Client: How can a nanobody grip a site that mixes exposed valines and a tryptophan with charged side chains and open backbone? It has to cover the greasy parts while giving the polar groups partners in place of water. The target is a calmodulin-binding protein from Spongiactinospora, possibly one domain of it.

Target: MRRIAGRAGAALAAVVLAGTLAPPAQAEVKAYFEFEYPPNAGKWVIKLVEPAKIQHARDLLSGATNADPHVKGWIVKVRAPHNDKWSWHYDPHSITFIARGSRSCDAPPAEVERRLAEVGDTFLPGRIWCPRRSRILREVR

Starting nanobody: DVQLVESGGGLVQPGGSLRLSCAASESPISSDTMAWYRQGPGEQRELVAVIDSKGKTDYADSVKGRFTISRDNAKNMVYLLMSNLRPEDTAVYYCNRNGEDPWGQGTQVTVSS

Co-folded model of the target and the binder:
Amino acid sequence: MRRIAGRAGAALAAVVLAGTLAPPAQAEVKAYFEFEYPPNAGKWVIKLVEPAKIQHARDLLSGATNADPHVKGWIVKVRAPHNDKWSWHYDPHSITFIARGSRSCDAPPAEVERRLAEVGDTFLPGRIWCPRRSRILREVR
Amino acid sequence: DVQLVESGGGLVQPGGSLRLSCAASESPISSDTMAWYRQGPGEQRELVAVIDSKGKTDYADSVKGRFTISRDNAKNMVYLLMSNLRPEDTAVYYCNRNGEDPWGQGTQVTVSS
């Protein structure tokens, strides 16, 4: 009796074909991810602008991969809205995922903030920051 | 479609100067972080200069002291004054808004004797 609308199910499938398919992923030209430096050594947000890197970050969050879990990039010494706790941010076009950072580019985010004037000179040579304990937490916004 | 238009590039001798301009359209830039990137032959696009909404600036080490980024929010314009140009500054220069698409078509700077 309740299954007489089986043709309605076919109409729902036709409606799905006609109008309910999700938009293509082209809307994801940018995405934001929060990282932490455990334990309790600060959090920051990175902006990714490349589809492959956005997908890698999502794969880390879902557990689809455990490869290259850490980040590395070039420090820009101005505030960005997505990272507004700090006076700096990664250049979004410089960000790469890596298996392990070196000691020469490792620091907690608060140390980057405190020593920002020294970044690229006596601290974080080449302005590269590669926090060795970095851990992706969540996609934001 | 194109909301950023770069201009002012050209051929210049080493030691010369150029002023690049970026005209933004569609919306005011007053609350945006604006930047110049460049891409040399066979190279990846790299950040050259950035200016935040409060006028604070930062530069790549290779251009610091030679290049100056500025903004004119009333005209919706961003500028890059390049001085003491070197052959390694040869690139297509792109203006950018908040690190996002779209990019303009860029303006070619060629430094050659």

Consultant: Every structure and binding outcome here is computed, not measured. The nanobody's framework and CDR2 cover target W74, V76 and V78, while CDR3 reaches target K30 and K47. Numbering is sequential along each chain. Substitutions are always in the binder, and each trial is compared with the parent, the best design so far.

Client: CDR2's D52 grazes target V78 and R79. True or false: with D52Q, the binder no longer binds as well as the parent.

Consultant: True, it is predicted to bind far less well, with no reliable pose. Glutamine is longer and neutral, so either fit or lost charge near R79 may matter.

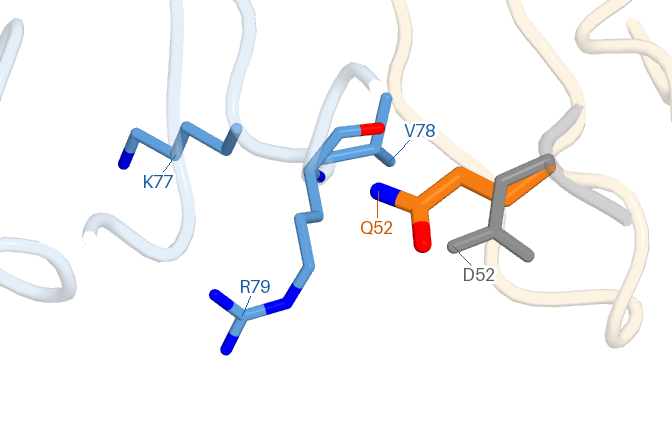
D52Q is overlaid on the parent's pose near target K77, V78 and R79, with the old side chain gray, the new orange and target residues blue. The close-ups each come from a single predicted structure, whose polar contacts are dashed; the text goes by what most predictions agree on, which may be fewer bonds.

Client: In CDR2, V50 rests on target V76 and V78. D58 lies against target K77, hydrogen-bonds to its backbone and salt-bridges target R127. Would V50T+D58E compromise the hold?

Consultant: Yes, severely in the prediction, and no dependable pose emerges. A hydroxyl against valines or an overlong acid could be responsible.

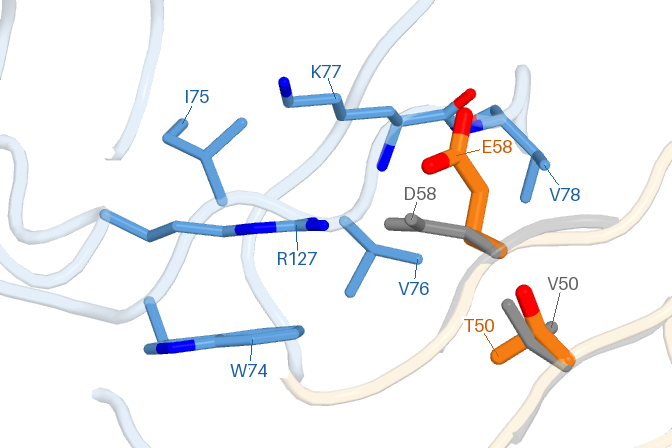
V50T+D58E is overlaid on the parent's pose near target V76, K77, V78 and R127.

Client: CDR2's Y59 bonds through its backbone to target R127, and CDR3's E100 salt-bridges target K30 and K47. Would Y59F+E100M bind any differently?

Consultant: Yes, far more weakly, by prediction. The pair removes a hydroxyl and a charge, but without a trustworthy pose the cause stays open.

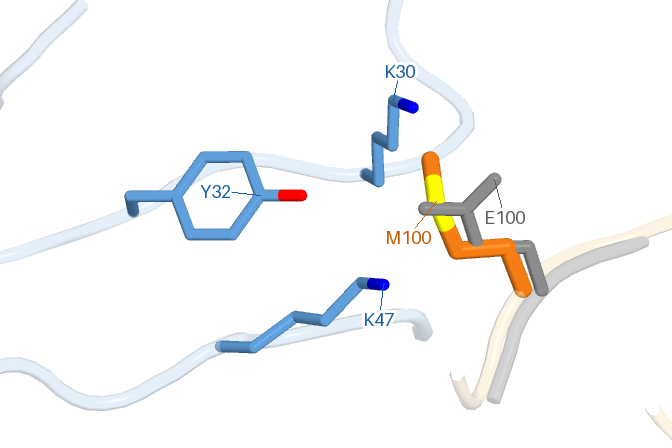
E100M is overlaid on the parent's pose near target K30, Y32 and K47.

Client: CDR1's S30 has no lasting target contact. After S30I, does binding go down?

Consultant: No, predicted binding stays about level, and the parent is kept. Isoleucine also finds no steady partner. Elsewhere, binder K56 gains a bond to target K77's backbone while binder E100 nears the like-charged target E28, possibly offsetting it.

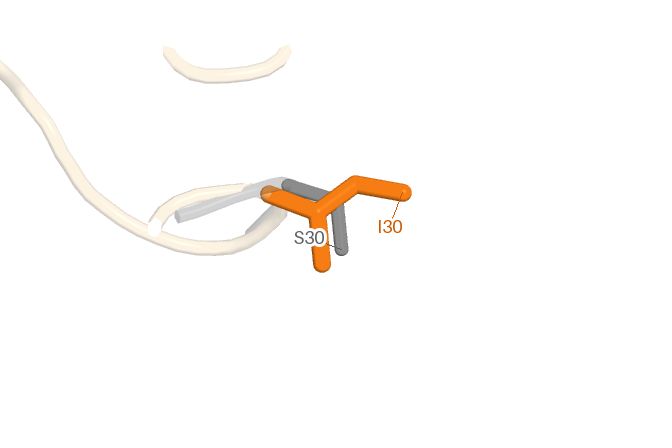
S30I is shown with no target residue close enough to draw.

Client: CDR3's G99 brushes target V49 and H93, and E100 pairs with the two target lysines. How does G99L+E100G affect recognition?

Consultant: Predicted recognition improves, making this the parent. The pose shifts: L99 sits against target D91 and P92, and both new residues bond through their backbones to H93. The lysine bridges go, as do binder D61's bridge to target R127 and binder L47's contact with D91. Leucine may supply packing while glycine lets the loop settle, though neither is tested alone.

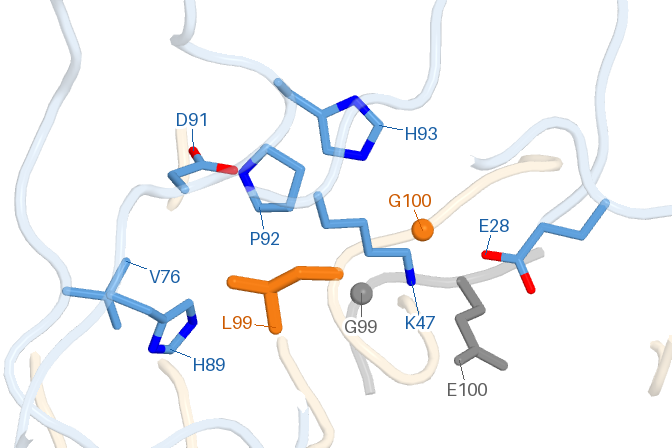
G99L+E100G is shown with target K47, D91, P92 and H93.

Client: In CDR3, N98's backbone bonds to target K47, and P102 has no steady contact. True or false: N98S+P102E binds less well than the parent.

Consultant: True, modelled binding is weaker. S98 keeps the bond and E102 finds no partner. Binder D101 gains a bridge to K47, but binder L99 loses its contact with target P92 and bond to target H93. Perhaps the pair reshapes the loop.

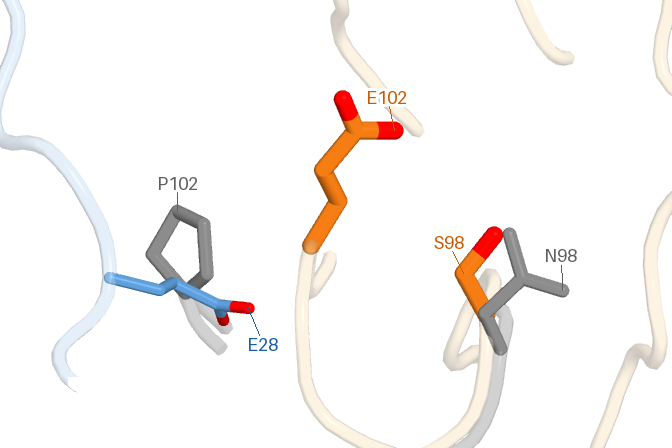
N98S+P102E is shown near target E28, with the old binder overlaid on the new pose.

Client: Binder D52 now rests against target V78. Would D52N compromise the hold?

Consultant: Yes, the predicted loss is large, with no convincing pose. Asparagine is nearly aspartate's size, so with both amides failing, the negative charge probably matters.

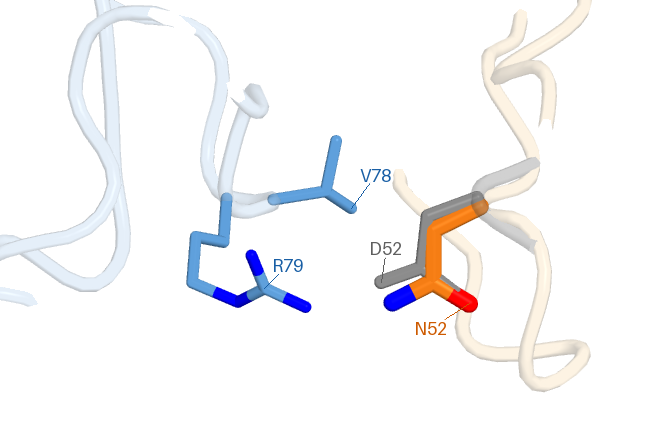
D52N is overlaid on the parent's pose near target V78 and R79.

Client: CDR1's T33 skims target R79 and P81, and binder N98 has its backbone bond to target K47. Would T33I+N98E bind any differently?

Consultant: Yes, more strongly in the prediction, and both are carried forward. I33 nestles against target A80, E98 keeps the backbone bond, and binder L47 regains target D91. Added nonpolar contact or an acid near K47 could each help.

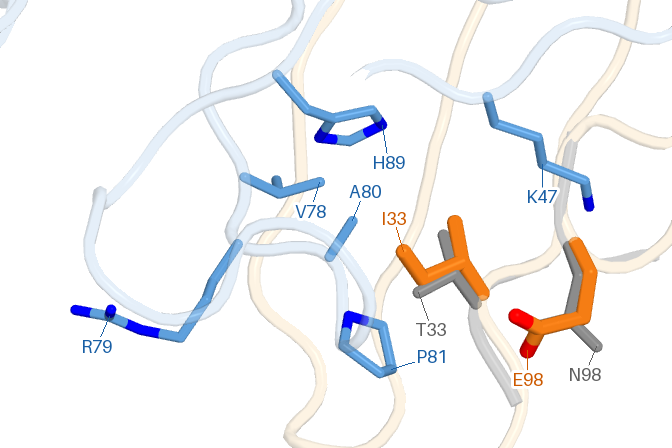
T33I+N98E is shown with target K47, R79, A80 and P81.

Client: Binder D58 holds target K77 and R127, and binder G100's backbone bonds to target H93. After D58W+G100Y, does binding go down?

Consultant: Yes, predicted binding drops sharply, leaving no reliable pose. Tryptophan cannot make the salt bridge, and tyrosine may obstruct a bend that glycine allows.

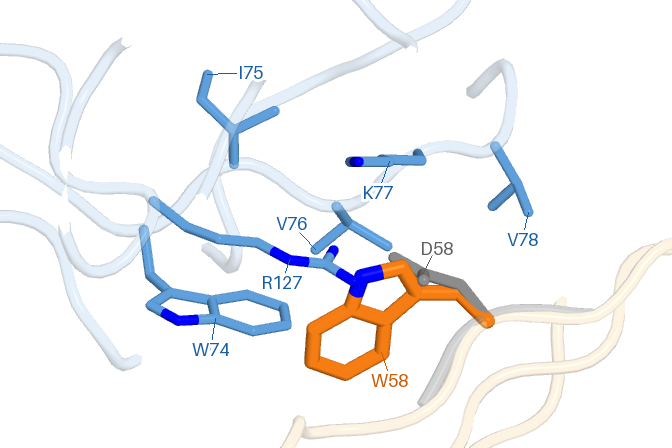
D58W is overlaid on the parent's pose near target W74, K77 and R127.

Client: CDR3's D101 only lightly meets target E28, V29, V49 and H93. What does D101N do to recognition?

Consultant: Modelled recognition improves, and this becomes the parent. N101's backbone bonds to E28, and its side chain to V49's backbone. The amide can donate a hydrogen bond where aspartate cannot, and probably also relieves repulsion from E28.

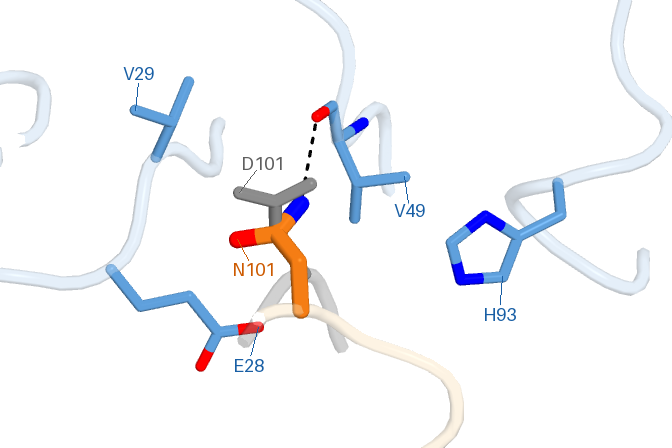
D101N is shown with target E28, V29, V49 and H93.

Client: Binder E98 bonds to target K47, and binder N101 to target E28 and V49. True or false: E98D+N101W binds less well.

Consultant: True, it is expected to bind less well. D98 keeps the backbone bond, while W101 leans on target V29 and loses both of asparagine's bonds. That packing seems a poor trade, although the shorter acid may contribute.

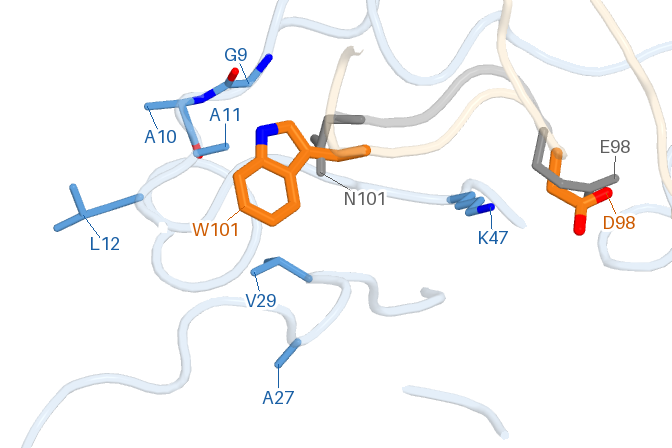
E98D+N101W is shown with target A27, V29 and K47.

Client: CDR2's T57 grazes target V78, and Y59's backbone bonds to target R127. Would T57F+Y59M compromise the hold?

Consultant: Unlikely; the predicted hold is about the same, so the parent stays. F57 still hardly reaches V78, and M59 keeps the bond, presumably because it needs no particular side chain.

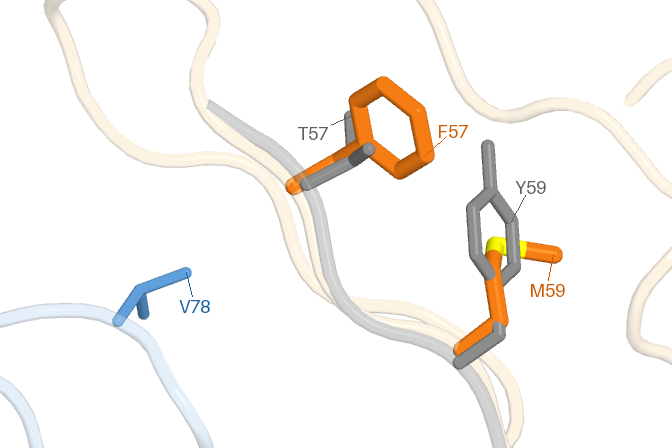
T57F+Y59M is shown with target V78.

Client: Binder L99 lies against target D91 and P92, with a backbone bond to target H93. Would L99F bind any differently?

Consultant: No, essentially no differently in the prediction, and leucine stays. F99 keeps P92 and the bond but swaps D91 for target H89, while binder V50 loses target V78. Either hydrophobic side chain seems to fit.

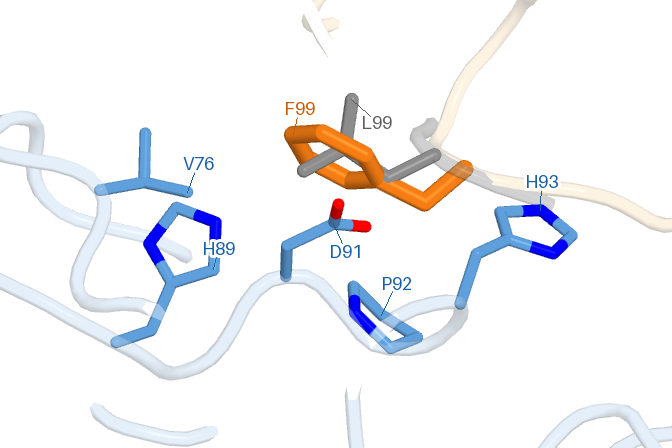
L99F is shown with target H89, D91, P92 and H93.

Client: Binder D58 still bonds to target K77's backbone and bridges target R127. After D58Y alone, does binding go down?

Consultant: Yes, computed binding falls steeply, with no credible pose. A bulky neutral ring probably cannot replace a small acid between those partners.

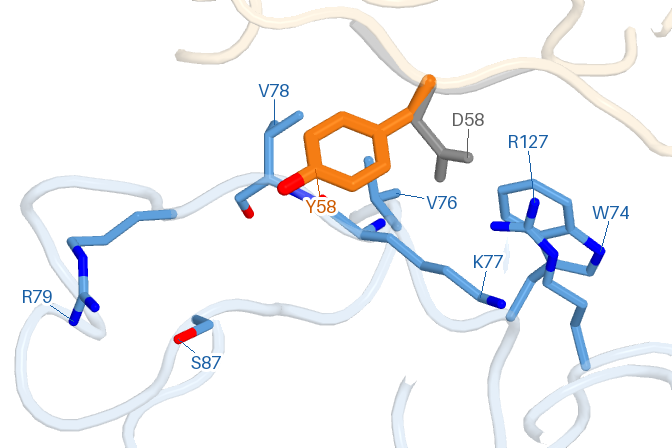
D58Y is overlaid on the parent's pose near target K77, V78 and R127.

Client: Given those same contacts with K77 and R127, how does D58E alone affect recognition?

Consultant: Predicted recognition suffers greatly. E58 touches both and keeps the salt bridge, but loses the bond to K77's backbone. Binder K56 picks up such a bond, and binder L47 loses target D91. Charge appears insufficient without aspartate's shorter reach. This could also account for V50T+D58E, leaving threonine's effect unknown.

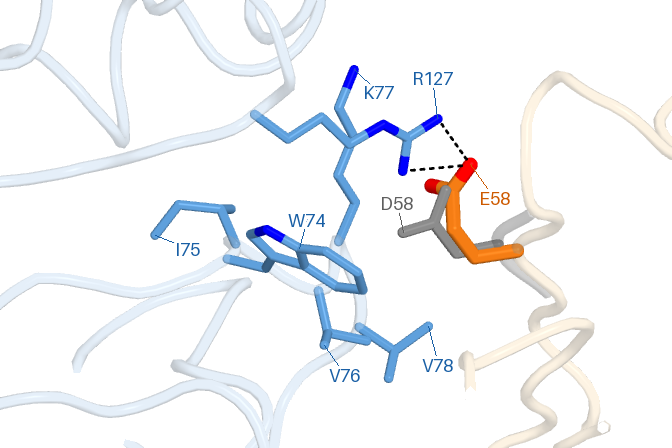
D58E is shown with target V76, K77 and R127.

Client: CDR3's N96 just brushes target H93. True or false: N96L binds less well than the parent.

Consultant: False; it is predicted to bind about as well, and the parent stays. L96 presses on H93, and binder N101 adds contact with target E28 and V29. The contacts do not explain why this brings no gain.

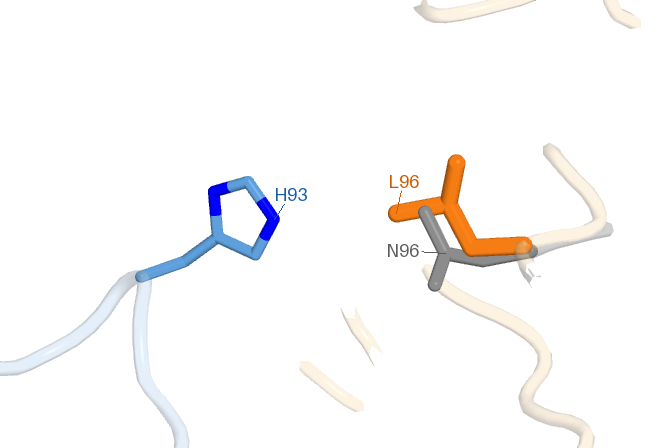
N96L is shown with target H93.

Client: Which design comes out best overall?

Consultant: The one carrying T33I+N98E+G99L+E100G+D101N. It is predicted to bind far better than the start, with a confidently modelled interface.

Final nanobody: DVQLVESGGGLVQPGGSLRLSCAASESPISSDIMAWYRQGPGEQRELVAVIDSKGKTDYADSVKGRFTISRDNAKNMVYLLMSNLRPEDTAVYYCNRELGNPWGQGTQVTVSS

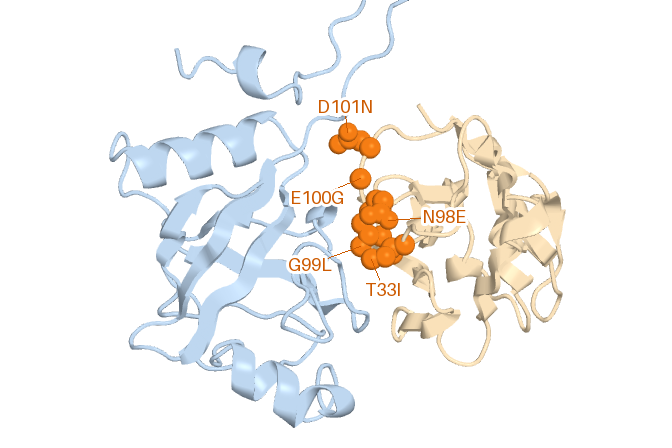
The whole final complex shows the target in pale blue and the binder in pale orange, with side chains that differ from the start as orange spheres.

Client: What does this target want from a binder?

Consultant: The predictions favor aspartate at binder positions 52 and 58, the first against target V78 and the second linking target K77 and R127. Nearby, nonpolar binder L47 and V50 cover target W74, V76 and V78, while aromatic binder Y37 and W103 meet the target's D91 and H93 patch, though none of those four is varied alone.

In CDR3, they favor leucine or phenylalanine at 99 together with glycine at 100, and asparagine at 101 to bond with target E28 and V49. Isoleucine at 33 and glutamate at 98 are favored as a pair. Binder positions 30, 57, 59 and 96 accept some hydrophobic replacements without predicted gain.

They argue against amides at 52, a longer acid or aromatic ring at 58, and the combinations Y59F+E100M, N98S+P102E and E98D+N101W.